# Mutations in a nanobody designed against flavodoxin

Target, flavodoxin from Eubacteriales: MNSKKLVVYYSMDGNTKQVAEKIHKATGADIVEIDTVIPYTGTDEEIVKQGEDEVKRKYMPQIKPLQVNLGDYDTIIIGTPTWWYTMSPAILTFITSNDFAGKTVIPFQTHAGWPGHGMKDIKDACKDASVMNEKTIKFSPQQFGLMETSEKELSKWIETLK

Starting nanobody, numbered sequentially along the chain: QVQLVESGGGLVQAGGSLRLSCAASGYISDFSAMGWFRQAPGKEREGVAAMSLWSGSTLYADSVKGRFTISRDKGKNTVYLQMDSLKPEDTATYYCAAMRLLPSGNELYHWGQGTQVTVSS

Co-folded model of the target and the binder:
């Protein structure tokens, strides 16, 4: 019961942030948003093309310093949107830049229809951590911010995080 | 706006093959991927196969890997799903989808009308 928990997430369109905030409110876990030093800018088409390129070459954009010390936490809950069927590049930077040995890692992934291989990729990148209790959360493919995973299903999973 | 027309569904015995086609007409440059989803009665629609329209990279559901192949006709806006070694569990309505994978307030998915695939034992 005394395990200290942190939610760390990246969110571009707010869907992943919405889930992270629900976890924070329900569990009391500390919460931190990852932000890239160089923001994604341009037209939607330009951002989507950059996203595919970054995912394909496993690019790790520089992220802004976190406002927490990961050493203070036993459990890291990691939230990512789905970029080209996997985790976002910013989350790859976070995972590869930190040591999770001896920690529990609980990933969640938001998607609009197909999460792809994101959970497998997170597990592969978090070698030496205990990666468990992963969850995918579906949002509407028609309207950003509208969760399609039911409140009952999400609440059941969040209870397992307490 | 894009229009998606599926064809190639039907009734087949287990172990058989079908090839689905999806012809896209209209303005497909707004989409980043095309793919196939399926929905069996009483179940949610699920992804089957997808392909990037830019790189050609593919993704398959675990339940169909090694049996289904997505492909695209070069120079045409047509995507195919070759379905081999069909099982009764593959029975579903199959939908073609055009997808924008990075949300910005635009619609993420555009669906075809669906084509029925029925696999008898």
């Amino acid at each position: 019961m005394n395990s200290k928990k942190l939610v760390v997430y990246y969110s571009m369109d707010g869907n992943t942030k919405q889930v992270a905030e629900k976890i924070h409110k329900a569990t009391g876990a500390d919460i931190v948003e990852i932000d890239t030093v160089i923001p994604y800018t341009g037209t939607d088409e330009e951002i989507v093309k950059q996203g595919e390129d970054e995912v394909k070459r496993k690019y790790m954009p520089q992220i802004k310093p976190l406002q927490v010390n990961l050493g203070d936490y036993d459990t890291i809950i990691i939230g990512t949107p789905t970029w080209w069927y996997t985790m976002s590049p910013a989350i790859l930077t976070f995972i590869t830049s930190n040591d999770f040995a001896g920690k529990t890692v609980i990933p969640f992934q938001t998607h609009a229809g197909w999460p792809g291989h994101g959970m497998k990729d997170i597990k592969d990148a978090c070698k030496d951590a205990s990666v468990m209790n992963e969850k995918t959360i579906k949002f509407s493919p028609q309207q950003f911010g509208l969760m399609e995973t039911s409140e009952k299903e999400l609440s059941k999973w969040i209870e397992t995080l307490k | 706006q894009v229009q998606l027309v599926e064809s190639g569904g039907g009734l087949v015995q287990a172990g058989g093959s079908l090839r689905l086609s999806c012809a896209a007409s209209g303005y497909i440059s707004d989409f980043s991927a095309m793919g196939w989803f399926r929905q069996a009665p009483g179940k949610e629609r699920e992804g089957v196969a997808a392909m990037s329209l830019w790189s050609g990279s593919t993704l398959y559901a675990d339940s169909v890997k090694g049996r289904f192949t997505i492909s695209r006709d070069k120079g045409k806006n047509t995507v195919y799903l070759q379905m081999d070694s069909l099982k009764p569990e593959d029975t579903a309505t199959y939908y073609c989808a055009a997808m924008r994978l990075l949300p910005s307030g635009n619609e993420l998915y555009h669906w075809g009308q669906g084509t029925q695939v029925t696999v008898s034992s």

All structures and outcomes were computed rather than measured, with each mutation's effect inferred from how a predictive model rated the interface.

## M99→I

In CDR3, M99 only grazed target Y85. Its replacement gave a large predicted gain and became the baseline. I99 was just as marginal a contact, but binder E107 gained a hydrogen bond to the target's A112 backbone, while binder A50 lost contact with target W114. The β-branched side chain may have acted indirectly, by shaping CDR3.

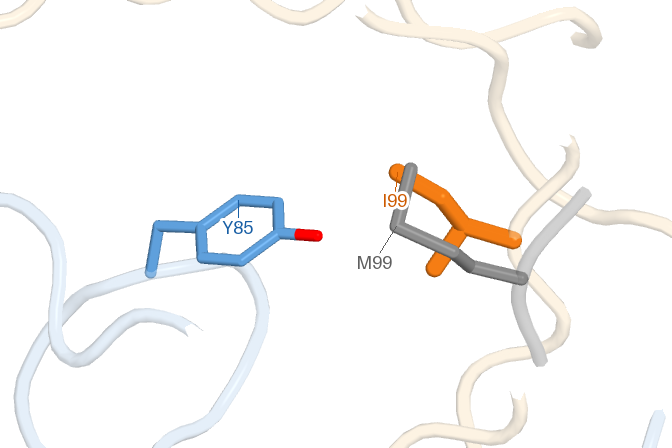
M99→I beside target Y85, with the old side chain gray, the new one orange and target residues blue. These views use one predicted model apiece and draw its polar contacts as dashes; some don't hold up in repeat predictions, and the text doesn't count them.

## L101→I

CDR3 residue L101 rested against target V48 and W84. The candidate ranked about level with the baseline and was not kept. I101 touched the same residues, suggesting that either isomer suited this hydrophobic patch.

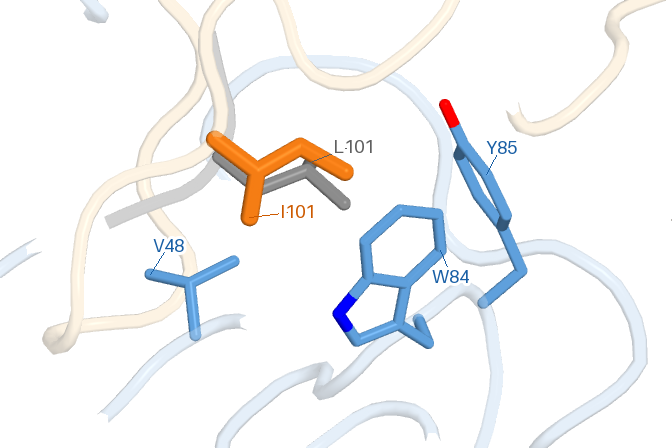
L101→I with target V48, W84 and Y85.

## P103→L

P103, in CDR3, lay against target M12, D44, I47 and V48, and its backbone hydrogen-bonded to W83. Leucine was predicted to weaken binding greatly. It kept these contacts except D44, and binder E107 lost its bond to target A112. With so much retained, proline's restraint on the loop may have mattered more than hydrophobic bulk.

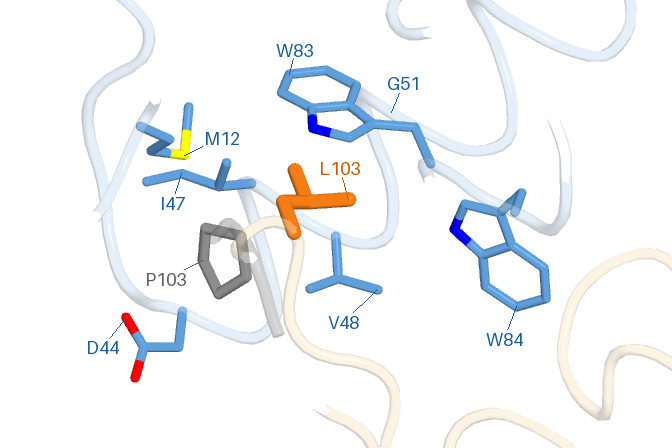
P103→L with target M12, D44, I47, V48, W83 and W84.

## S52→G and L102→I

Binder S52, in CDR2, hydrogen-bonded to target E52 and touched W84, while L102, in CDR3, contacted target F144. The pair ranked far worse. G52 merely brushed its former partners, and I102 left F144 for faint contacts with target D44 and V48. Losing either the hydroxyl or the hydrophobic contact could have been responsible.

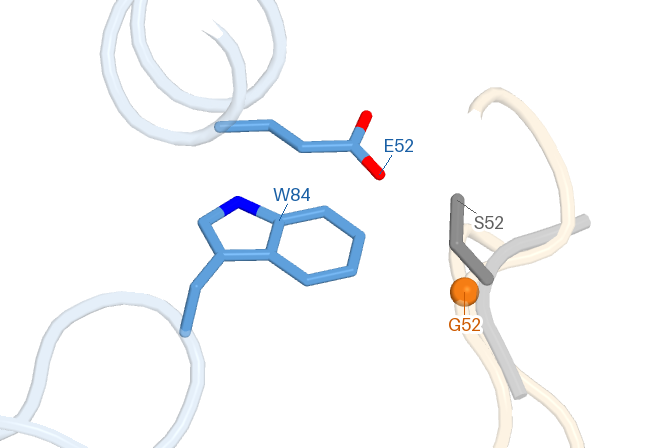
S52→G with target E52 and W84.

## E107→G and L108→M

In CDR3, E107 lay against target A112 and hydrogen-bonded to the backbone of A112, G113 and W114; L108 touched target P141. The ranking hardly moved, and the baseline stood. G107 made only faint contacts, whereas M108 reached both P141 and Q142. The glutamate's bonds appeared dispensable, although methionine may have offset their loss.

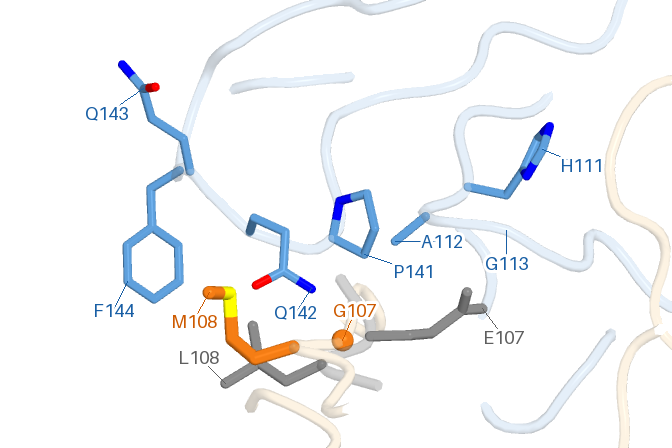
E107→G and L108→M with target H111 to G113 and P141 to F144.

## Y109→D

CDR3 residue Y109 contacted target G113 and P141. Aspartate brought no clear predicted gain or loss and was set aside. It stayed against P141 and used its backbone to hydrogen-bond to P141 and Q142. Such bonds need no particular side chain, which may explain why the ring could be spared.

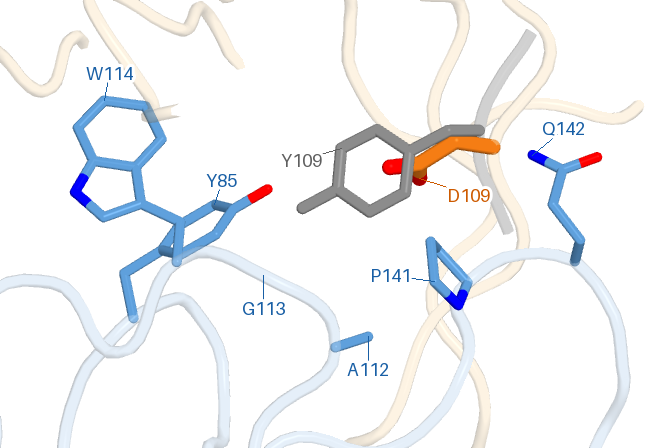
Y109→D with target Y85, A112, G113, W114, P141 and Q142.

## E107→Q

This mutation removed the charge from E107, which bonded to the target backbone from A112 to W114. Predicted binding was essentially unchanged, and glutamate was retained. Q107 kept the A112 contact and the bond to W114, so neither the charge nor the full set of bonds seemed necessary.

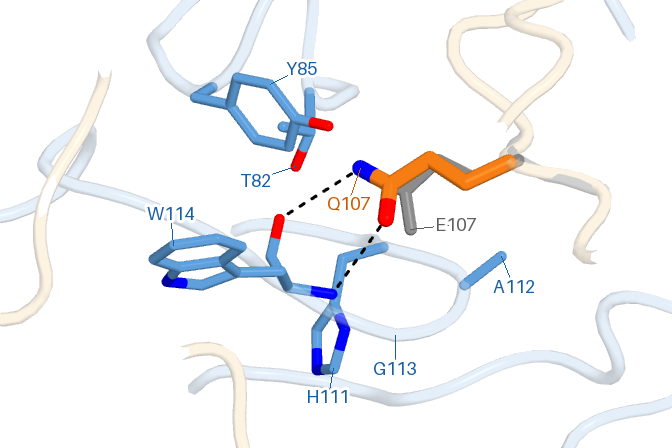
E107→Q with target T82, Y85 and H111 to W114.

## L102→P and G105→A

Within CDR3, L102 contacted target F144, and G105 lightly touched target P81, T82 and W83. A large predicted loss followed. P102 only skimmed target T82, W83 and W84, while A105 took over the F144 contact. Both mutations restricted backbone freedom and may have reshaped the loop, but their effects could not be separated.

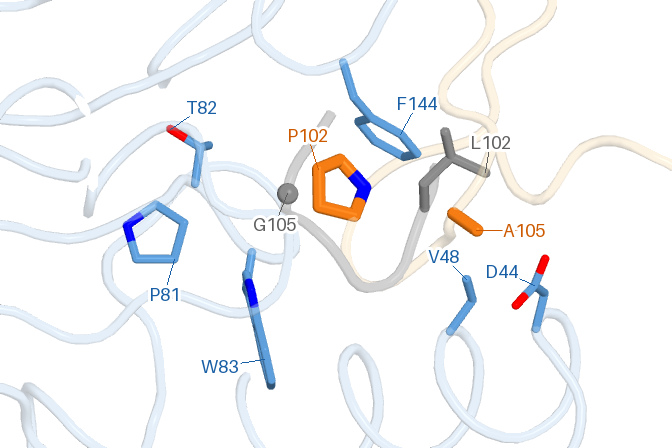
L102→P and G105→A with target D44, V48, P81, T82, W83 and F144.

## E107→L

Here a hydrophobic residue replaced E107, the partner of the target's A112–W114 backbone. The candidate ranked far lower. The model could not place it reliably, so no contacts could be assigned. Given the tolerance of glutamine, and of glycine alongside L108→M, the likely problem was a bulky nonpolar group facing polar backbone atoms.

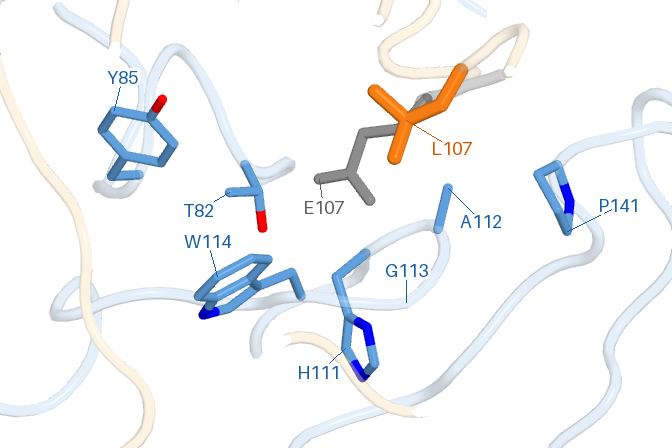
E107→L with target T82, Y85, H111 to W114 and P141.

## S55→G

S55, in CDR2, hydrogen-bonded to target E52. Glycine was predicted to weaken binding. Its backbone bonded to target E52 and K56, and binder S57 also engaged E52, but binder E107 lost its bonds to target A112 and G113. The new bonds apparently did not make up for the missing hydroxyl or the added flexibility.

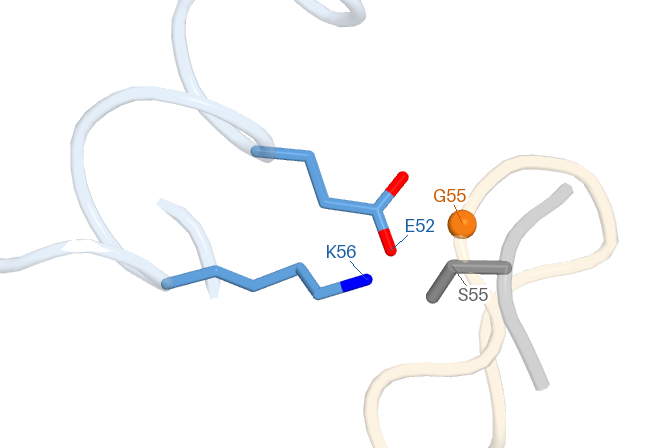
S55→G with target E52 and K56.

## S55→Y and G105→F

Aromatic residues replaced S55, which bonded to target E52, and G105, which sat loosely by target P81, T82 and W83. This combination ranked worse. Y55 touched E52 without a hydrogen bond. F105 lay against target I47, V48, G51, W83 and W84, while binder P103 lost V48. The missing bond or a displaced CDR3 may have outweighed the added hydrophobic contact.

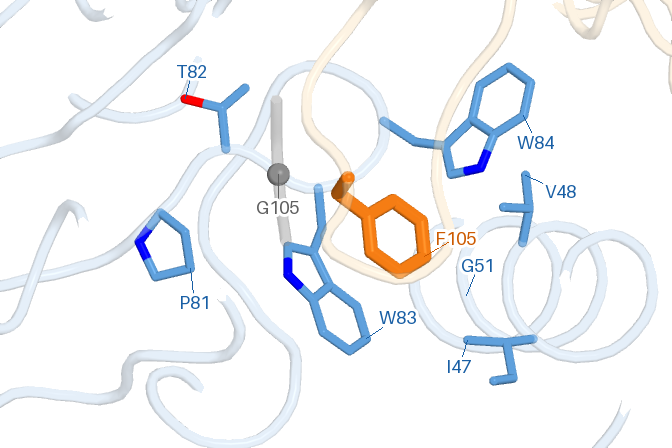
G105→F with target I47, V48, G51 and P81 to W84.

## G105→S

G105, with its faint contacts to target P81, T82 and W83, was next changed alone. The result was a predicted loss. S105 touched target P81 and hydrogen-bonded to T110 and the A112 backbone, while binder E107 lost its A112 bond. Even a small side chain may have disturbed a loop shape that depended on glycine.

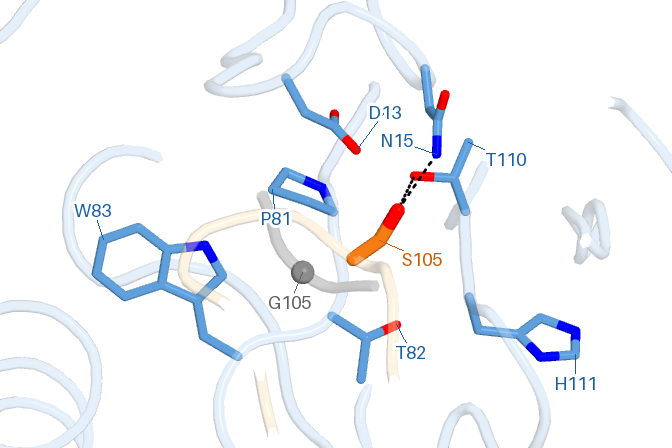
G105→S with target D13, N15, P81 to W83, T110 and H111.

## G105→L

Leucine took the place of the same glycine beside target P81, T82 and W83. It ranked far lower than the baseline. L105 contacted target V48 and W83, and binder E107 again lost its A112 bond. Polar and nonpolar replacements had both fared poorly, pointing to backbone geometry as the likely constraint.

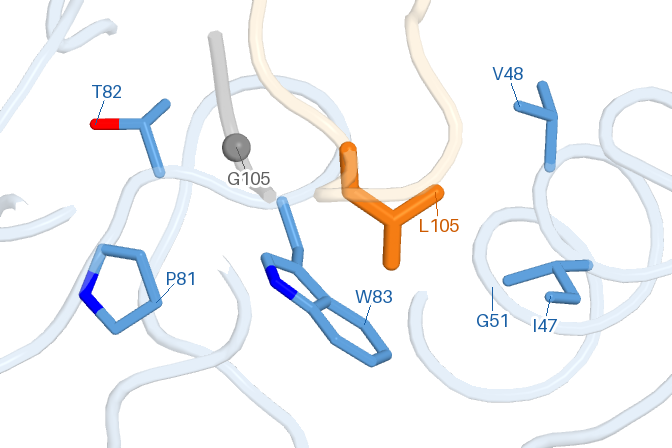
G105→L with target I47, V48, G51 and P81 to W83.

## L101→F

An aromatic ring replaced L101, which touched target V48 and W84. This candidate ranked higher and became the baseline. F101 kept both contacts and added target Y85, which binder A50 now also touched. The broader ring probably covered this aromatic patch better than leucine or isoleucine had.

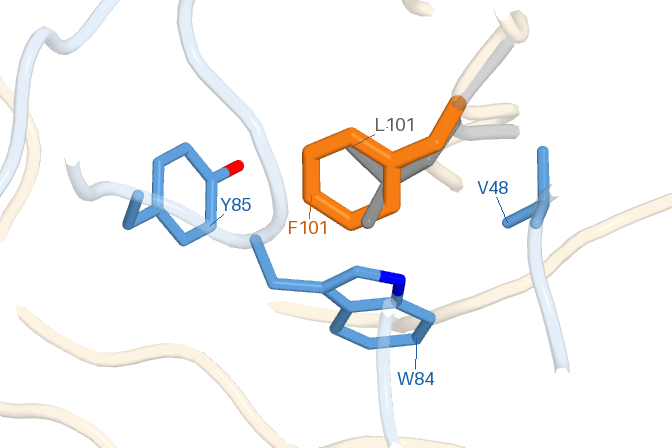
L101→F with target V48, W84 and Y85.

## W54→Y and N106→D

W54, in CDR2, lay against target E45, V48, K49 and W84, while N106, in CDR3, hydrogen-bonded to target N15. Together the mutations were predicted to strengthen binding, and both entered the baseline. Y54 kept its predecessor's contacts except V48. D106 retained N15, touched target P81, and added hydrogen bonds to T110 and the T82 backbone. This richer polar network was a plausible cause, though neither mutation was tested alone.

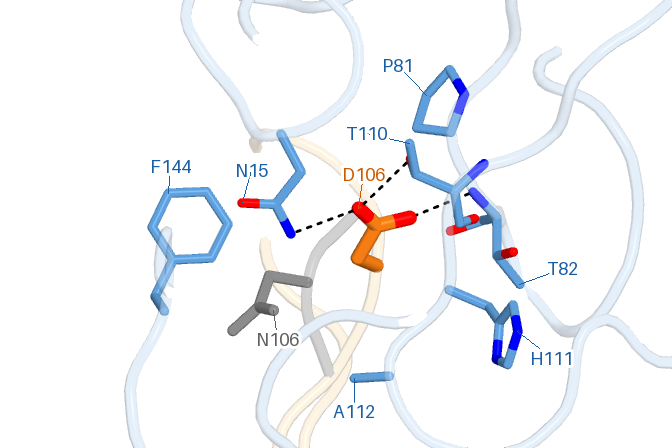
N106→D with target N15, P81, T82, T110, H111, A112 and F144.

## G105→I and D106→T

G105 grazed target P81, T82, W83 and F144, and D106 bonded to target N15, T82 and T110. The double mutation produced a large predicted loss. I105 contacted F144, and T106 exchanged the aspartate's bonds for one to the target's A112 backbone. Loss of the glycine, the polar network or both could have accounted for the drop.

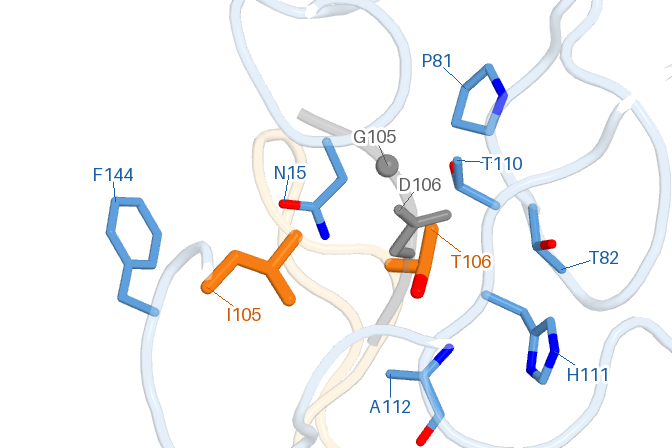
D106→T and G105→I with target N15, P81, T82, T110, H111, A112 and F144.

## G105→P

Proline replaced G105, still in light contact with target P81, T82, W83 and F144. The candidate ranked far worse. P105 touched target W83, while binder D106 lost P81 and came close to the like-charged target D13. The rigid ring probably distorted the loop and pushed the aspartate toward an unfavorable neighbor.

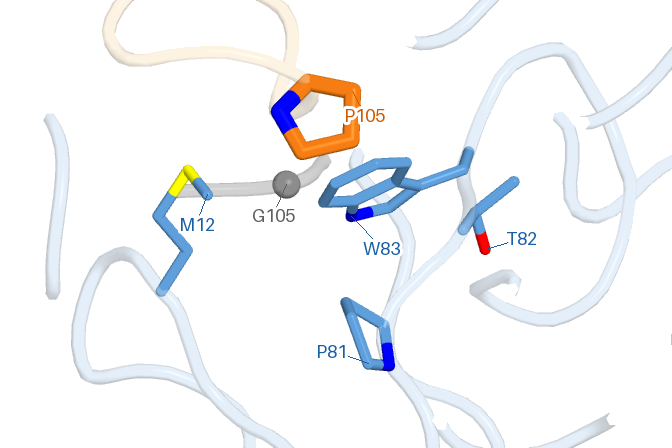
G105→P with target M12, P81, T82 and W83.

## The final design and the target's preferences

The best design carried W54→Y, M99→I, L101→F and N106→D. It ranked far better than the start, and its interface was predicted with confidence.

Final sequence: QVQLVESGGGLVQAGGSLRLSCAASGYISDFSAMGWFRQAPGKEREGVAAMSLYSGSTLYADSVKGRFTISRDKGKNTVYLQMDSLKPEDTATYYCAAIRFLPSGDELYHWGQGTQVTVSS

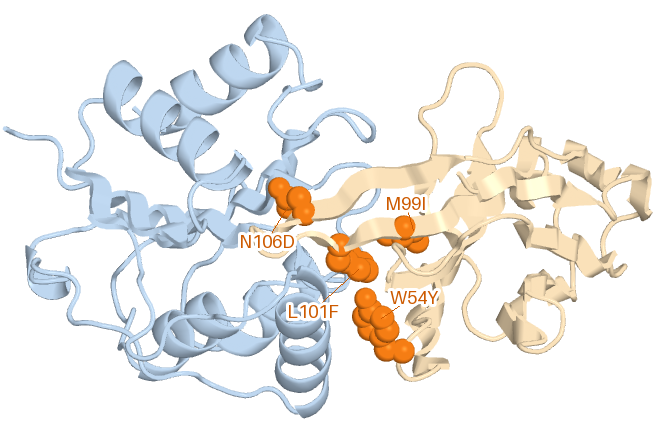
The final complex, with the target pale blue, the binder pale orange and side chains that differ from the start as orange spheres.

The predictions favored hydrophobic cover for target W84 and Y85, with an aromatic ring at binder position 101 and isoleucine at 99. Binder Y54 flanked W84, F37 and L59 met target W114, and L102 and L108 met target F144, although their individual contributions were not isolated.

Among polar contacts, the predictions favored small hydroxyl side chains facing target E52, at binder position 55 and probably 52. Aspartate at 106, bonding to target N15, T82 and T110, was favored in combination with Y54. Position 107 accepted glutamate or glutamine, and 109 accepted tyrosine or aspartate.

The changes to avoid were leucine at binder position 107, loss of the proline at 103, and every tested replacement of the glycine at 105. Extra contacts at 105 never came with a predicted gain, suggesting that this target favored a well-shaped CDR3 over added bulk.